# Shaping a minibinder against AclJ

An arginine-rich surface with exposed hydrophobic side chains poses a double problem: a binder must cover the nonpolar groups without stranding the charged ones away from water. The site on AclJ, a protein from the Terrabacteria group, is such a surface, and the binder is a helical miniprotein of 68 residues. Every structure and every verdict on binding here comes from computation rather than experiment.

Target sequence: MDEAVRRALAIDKSSPARDRTVDITTIGRRSGRPRRIEIWFYRADGKVYLSSMPAKRGWYANLKANPAFTFHLKNGVVADLPATAVPVTDEAERRRVFAHFVDDLNQPGNPGRIAQPTHVEDWVAGSPLMEISFDE

Starting binder: GFDFFDDFLFQNYDYYFDIFVEAYKRMGRAGFKRMMKAQAARYKARNPLLAIEISQALEDVIRRVEDD

In silico complex, binder last:
Amino acid sequence: MDEAVRRALAIDKSSPARDRTVDITTIGRRSGRPRRIEIWFYRADGKVYLSSMPAKRGWYANLKANPAFTFHLKNGVVADLPATAVPVTDEAERRRVFAHFVDDLNQPGNPGRIAQPTHVEDWVAGSPLMEISFDE
Amino acid sequence: GFDFFDDFLFQNYDYYFDIFVEAYKRMGRAGFKRMMKAQAARYKARNPLLAIEISQALEDVIRRVEDD
């Protein structure tokens, strides 16, 4: 993996919104066509994740149907990364991982500029969670 | 204060989703996408995560109507 790409993926609590923002291209579950959207990615325990605030999400349904997708770095470093998504379904693991996201989003710097606090129980109950591996 | 998209995304998602499906049918694809882009742009600097969430939810509305 290219060093610039590795650094771009190594976001932390000091990272601004722009550095958390990527695109993904998934295969539409019904259409079979590429679907490109903007999304934040997250990190916990050295791993990369895709998630959204609690709601039903088309991108999650697409990845469950076809886990191969493209992860697009677009802010500063530009790279199209082949990737594979694996759903995180175990409640204890979901809670542990979401605790990291919620802690990050609730930090005083408020990188999402959300109405703090967001709550881990809501994310566990309603948020999609995919662990991402890169094919290189 | 009341924020329509906060209520949509976090309080009454399925209810407002159906309202947006009907709005898409009235406005047409081009009109709905223009409104979607404008809403996301309004929130981008103020609430970057909400702007992304709005865009995703409204894109899902488009797909619901177009895949039916």

The binder's fourth helix makes most of the starting contacts. Each mutant is built from the incumbent, the best design so far, and compared with it. All substitutions are in the binder.

## 1. Positions 53 and 60

With glutamate 53 changed to tyrosine and aspartate 60 to proline, the mutant ranks far lower. In the incumbent, Glu53 lies against target Met53 and forms a salt bridge with target Arg57, while Asp60 hydrogen-bonds to the backbone of target Gly58. The mutant has no reliable docked structure. Proline removes a hydrogen-bonding side chain and tends to break helices, so it is the likelier culprit.

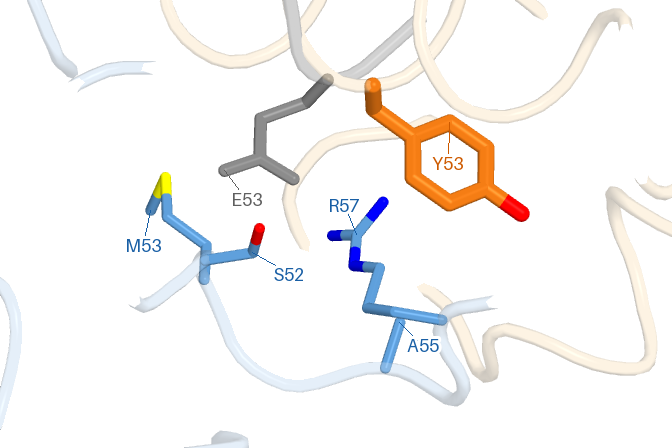
Glutamate 53 to tyrosine, overlaid on the earlier pose near target Met53 and Arg57, with the old side chain gray, the new one orange and target residues blue. Only one of the repeated predictions is pictured each time, with dashes for its possible hydrogen bonds; the description keeps to bonds found in a majority of the models.

## 2. Positions 44 and 56

Changing lysine 44 to tyrosine and glutamine 56 to arginine sends computed binding sharply down. Lys44 only grazes target Glu38, but Gln56 rests on target Ile37 and hydrogen-bonds to target Ser52 and the Glu38 backbone. A long cation may not fit that polar niche, though the mutant's placement is too uncertain to tell.

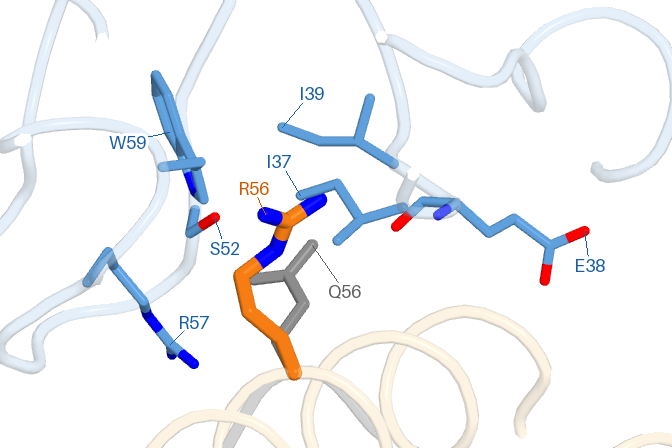
Glutamine 56 to arginine, overlaid on the earlier pose beside target Ile37, Glu38 and Ser52.

## 3. Positions 13 and 49

Tyrosine 13 to histidine with leucine 49 to asparagine gives a much poorer predicted binder. Tyr13 touches target Ala55, whereas Leu49 sits in a pocket lined by target Trp40, Met53, Leu105, Gly112 and Ile114. No dependable complex emerges, plausibly because a small amide is costly to bury among nonpolar groups.

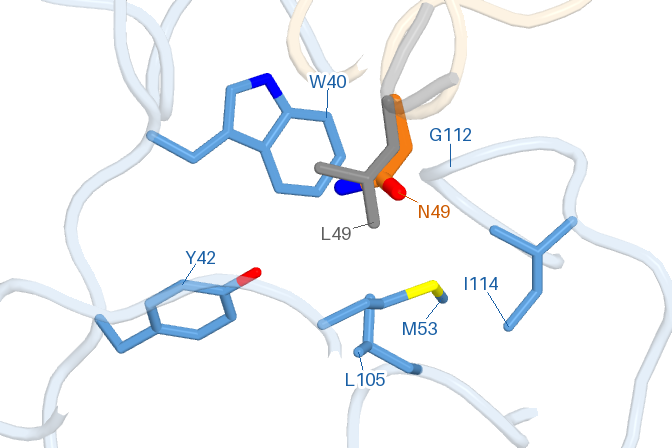
Leucine 49 to asparagine among target Trp40, Met53, Leu105 and Ile114.

## 4. Positions 53 and 63

The modelled interface improves when glutamate 53 becomes leucine and arginine 63 becomes glutamine, and both substitutions carry forward. Arg63 has no stable partner, but Gln63 lies against target Arg35 and hydrogen-bonds to target Asn62. Leu53 gives up the glutamate's salt bridge and backbone hydrogen bond, only brushing the target. Removing a cation near the target's arginines may outweigh those losses, although leucine's preference for helices could also contribute.

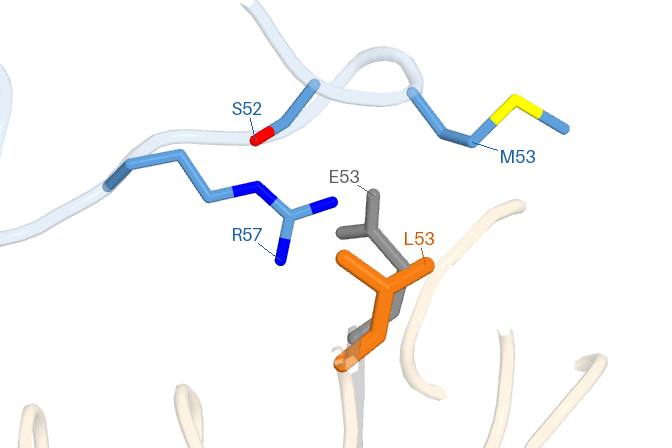
Glutamate 53 to leucine beside target Ser52, Met53 and Arg57.

## 5. Positions 9, 46 and 52

Leucine 9 to tryptophan, arginine 46 to glutamine and isoleucine 52 to leucine are together predicted to be harmful. Trp9 loses the leucine's faint contacts around target Ala55, and position 46 stays marginal. Leu52 still covers target Glu38 and Trp40 and adds Ile39, so the contacts offer no clear explanation.

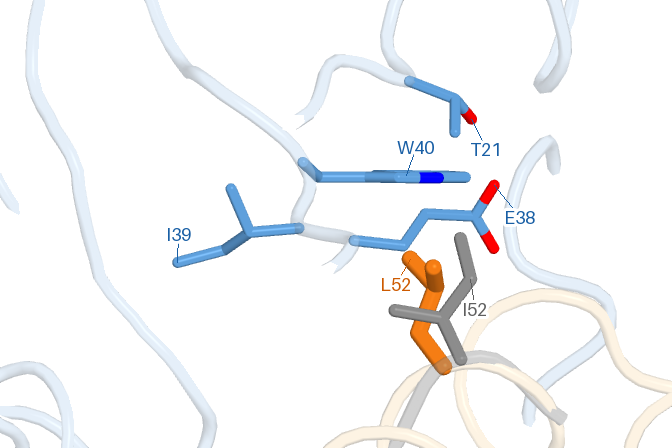
Isoleucine 52 to leucine over target Glu38, Ile39 and Trp40.

## 6. Positions 48 and 66

A mutant carrying proline 48 to glutamate and glutamate 66 to tyrosine ranks lower. Pro48 nestles against target Ala17 and Arg113, but Glu48 keeps only Ala17. Tyr66 loses the glutamate's light contact with target Arg33 and Arg35. Either the compact ring or the charge facing those arginines may be missed.

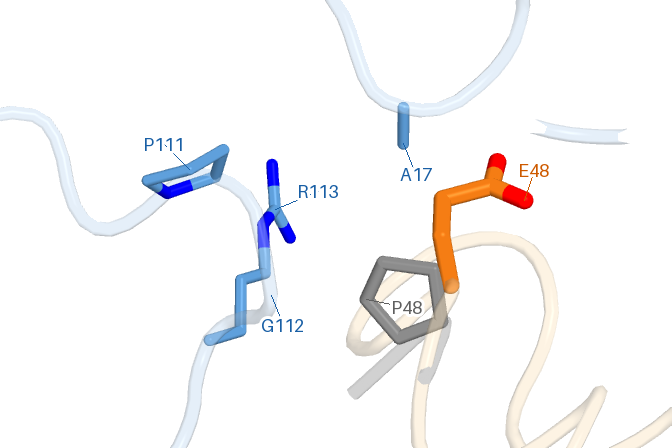
Proline 48 to glutamate near target Ala17, Gly112 and Arg113.

## 7. Positions 13, 41 and 47

Tyrosine 13 to proline, alanine 41 to arginine and asparagine 47 to alanine are jointly predicted to be harmless, but bring no gain, so the incumbent stays. Pro13 keeps contact with target Ala55 while losing target Lys56, and Ala47 cannot make the asparagine's hydrogen bond to the target Arg113 backbone. Position 41 has no lasting contact either way. The lost interactions appear dispensable.

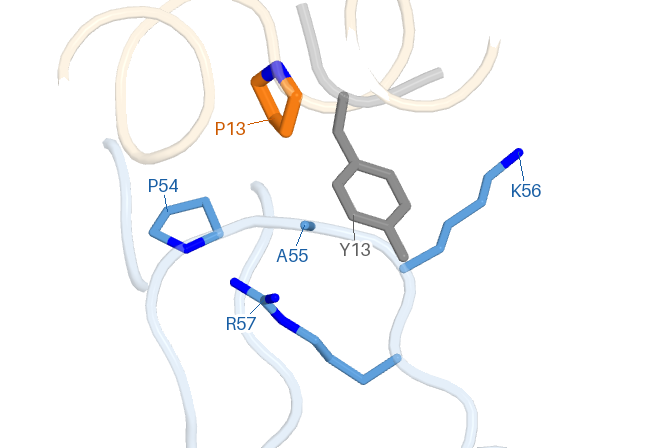
Tyrosine 13 to proline beside target Ala55 and Lys56.

## 8. Positions 13, 46 and 52

Computed binding goes down with tyrosine 13 to leucine, arginine 46 to alanine and isoleucine 52 to valine. Leu13 leaves target Ala55 and Lys56, while the Ala46 backbone gains a hydrogen bond to target Arg113. Val52 still covers target Glu38 and Trp40 and adds Ile39. Its smaller volume may matter, but mutant 5 also alters both 46 and 52, so neither position can be singled out.

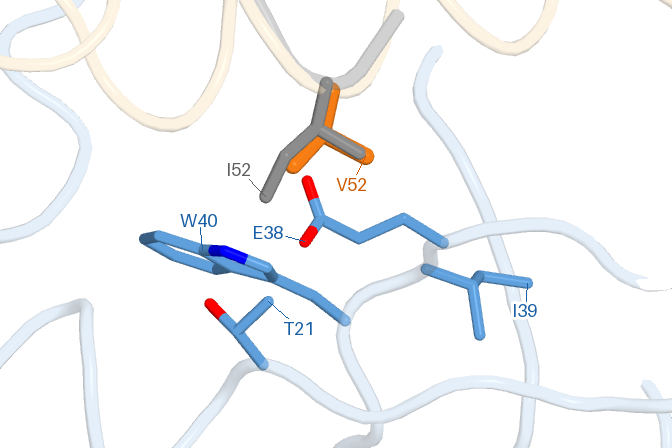
Isoleucine 52 to valine against target Glu38, Ile39 and Trp40.

## 9. Positions 44 and 49

Lysine 44 to arginine with leucine 49 to phenylalanine yields a better predicted binder, which becomes the incumbent. Arg44 forms a salt bridge with target Glu38 that the lysine lacks. Leu49 by now contacts just target Trp40 and Gly112, whereas Phe49 also reaches Met53, Leu105, Ile114 and Trp123, and its backbone hydrogen-bonds to that of Gly112. The ring seems to fill the pocket more completely, though the salt bridge may share the credit.

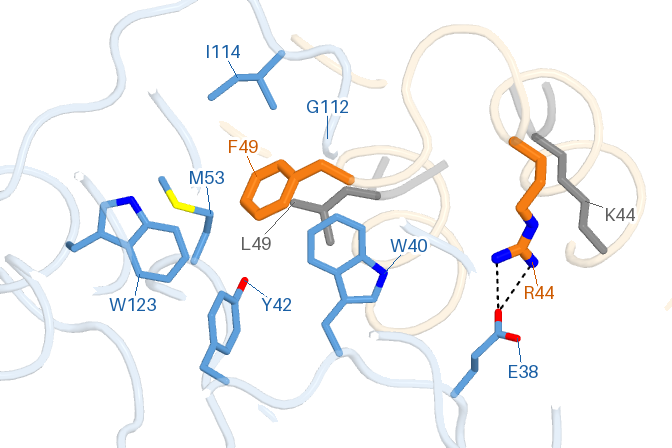
Leucine 49 to phenylalanine and lysine 44 to arginine, with target Glu38, Trp40, Ile114 and Trp123.

## 10. Positions 29, 48 and 68

The modelled interface deteriorates on changing arginine 29 to isoleucine, proline 48 to alanine and aspartate 68 to glutamate. Ile29 removes a like-charge encounter with target Arg35, but Ala48 loses target Ala17, Gly112 and Arg113, and Glu68 drops the salt bridge to target Arg30. Binder Phe49 also loses target Leu105 and its backbone hydrogen bond, suggesting that the proline helps seat its neighbor.

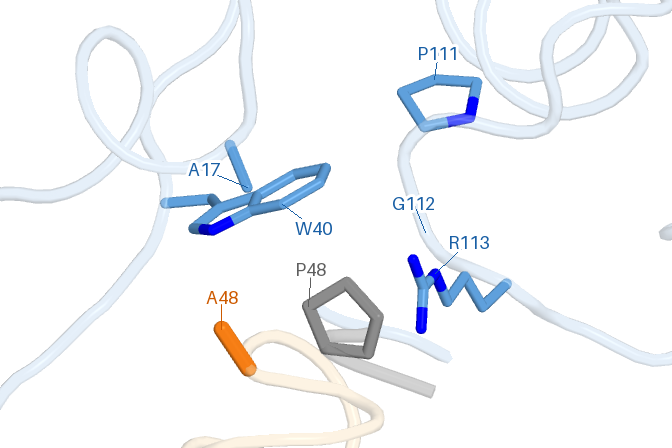
Proline 48 to alanine near target Ala17, Gly112 and Arg113.

## 11. Positions 66 and 67

Substituting glutamate 66 to lysine and aspartate 67 to tyrosine is predicted to be very harmful. In the incumbent, both acids pair with target Arg35, and Asp67 also binds target Arg33 and Ser31. Lys66 instead puts positive charge beside those arginines, while Tyr67 merely leans on target Arg30 and Ser31. Trading attraction for repulsion probably explains the drop.

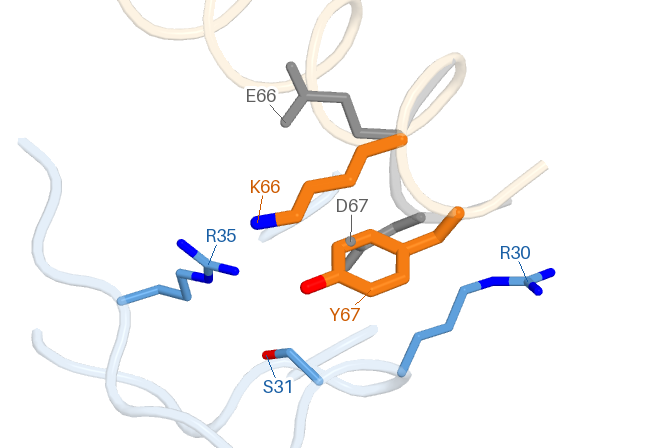
Aspartate 67 to tyrosine and glutamate 66 to lysine near target Arg30, Ser31 and Arg35, with the old binder overlaid on the new pose.

## 12. Positions 59 and 60

With glutamate 59 to arginine and aspartate 60 to arginine, computed binding falls steeply. Glu59 rests on target Ile37, and Asp60 pairs with target Arg57 while hydrogen-bonding to the target Gly58 backbone. The mutant finds no trustworthy placement, as might be expected after reversing both charges against a basic surface.

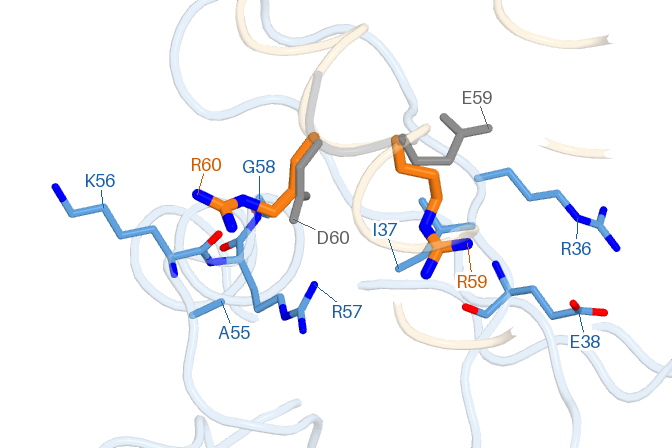
Aspartate 60 to arginine and glutamate 59 to arginine, overlaid on the earlier pose near target Ile37, Arg57 and Gly58.

## 13. Positions 60 and 67

Aspartate 60 to tryptophan plus aspartate 67 to asparagine ranks far below the incumbent. Neither replacement can form the original salt bridges, from 60 to target Arg57 and from 67 to target Arg33 and Arg35, and the docking becomes uncertain. No cation is added here, so lost acids or the tryptophan's bulk seem sufficient to do the damage.

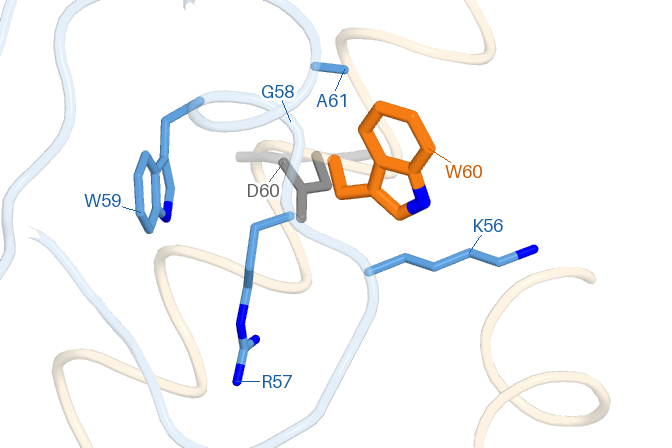
Aspartate 60 to tryptophan beside target Arg57, Gly58 and Trp59.

## 14. Positions 49 and 65

Returning phenylalanine 49 to leucine, alongside valine 65 to methionine, makes a poorer predicted binder. Leu49 keeps target Trp40, Gly112 and Ile114 but loses Met53, Leu105, Trp123 and the backbone hydrogen bond. Neither residue at 65 engages the target consistently, which strengthens the case for the aromatic ring.

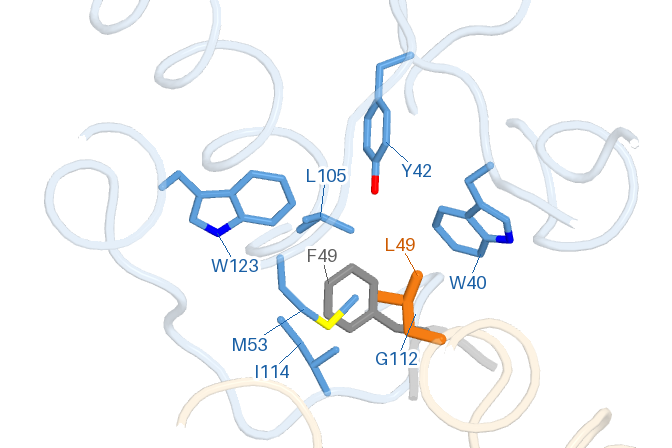
Phenylalanine 49 to leucine among target Trp40, Met53, Leu105 and Trp123.

## 15. Positions 52 and 67

Isoleucine 52 to lysine with aspartate 67 to serine ranks much lower. Ile52 covers target Glu38, Ile39 and Trp40, where a lysine would probably be partly buried, and serine cannot replace Asp67's salt bridges. Either change could account for the lack of a convincing bound structure.

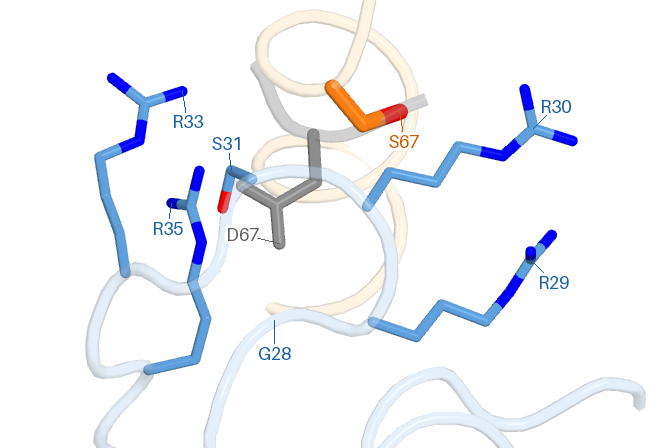
Aspartate 67 to serine, overlaid on the earlier pose near target Ser31, Arg33 and Arg35.

## 16. Positions 45 and 63

The modelled interface deteriorates badly with alanine 45 to valine and glutamine 63 to lysine. Val45 loses the alanine's backbone hydrogen bond to target Arg113. Lys63 retains the glutamine's contacts with target Gly58 and Asn62 but brings positive charge close to target Arg29. Together with mutant 4, this suggests that cations suit position 63 poorly, although valine may also disturb the nearby pocket, where binder Phe49 loses contacts.

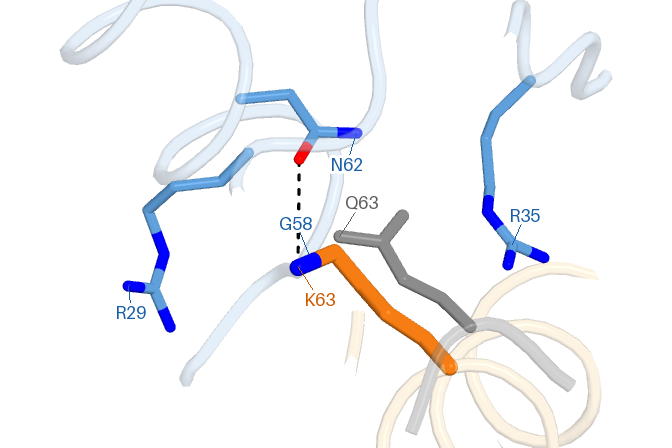
Glutamine 63 to lysine near target Arg29, Gly58 and Asn62.

## 17. Positions 2, 47 and 59

Phenylalanine 2 to methionine, asparagine 47 to arginine and glutamate 59 to aspartate are together predicted to be helpful, and all are kept. Position 2 has no persistent target contact, position 47 still only skims target Gly112 and Arg113, and Asp59 rests on target Ile37 as the glutamate does. These contacts do not explain the gain.

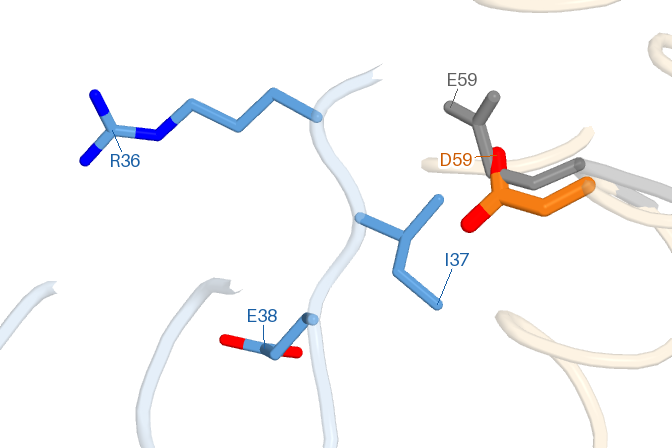
Glutamate 59 to aspartate beside target Arg36, Ile37 and Glu38.

## What the predictions favor

Mutant 17 is the best design overall, ranking far above the start with a confidently predicted interface. It carries Met2, Arg44, Arg47, Phe49, Leu53, Asp59 and Gln63.

Final binder: GMDFFDDFLFQNYDYYFDIFVEAYKRMGRAGFKRMMKAQAARYRARRPFLAILISQALDDVIQRVEDD

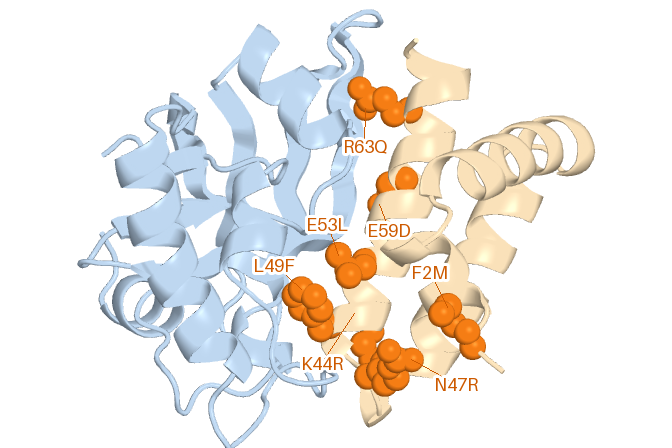
The final complex, with the target pale blue, the binder pale orange and side chains that differ from the start as orange spheres.

Because every mutant combines substitutions, preferences at single positions remain inferences. The predictions favor a fourth helix that is nonpolar at its start and acidic toward its end. Binder position 49 prefers an aromatic ring in the pocket around target Trp40, Met53, Leu105 and Trp123, flanked by proline at 48 and isoleucine at 52. Leucine is accepted at 53, and arginine at 44 can pair with target Glu38.

Farther along, the predictions favor neutral amides at binder positions 56 and 63, hydrogen-bonding near target Ser52 and Asn62. They favor acids at 60, facing target Arg57, and at 66 and 67, facing target Arg35. The changes to avoid are polar side chains at 49 or 52, proline or bulk at 60, loss of the charge at 67, and cations at 56, 59, 60, 63 or 66.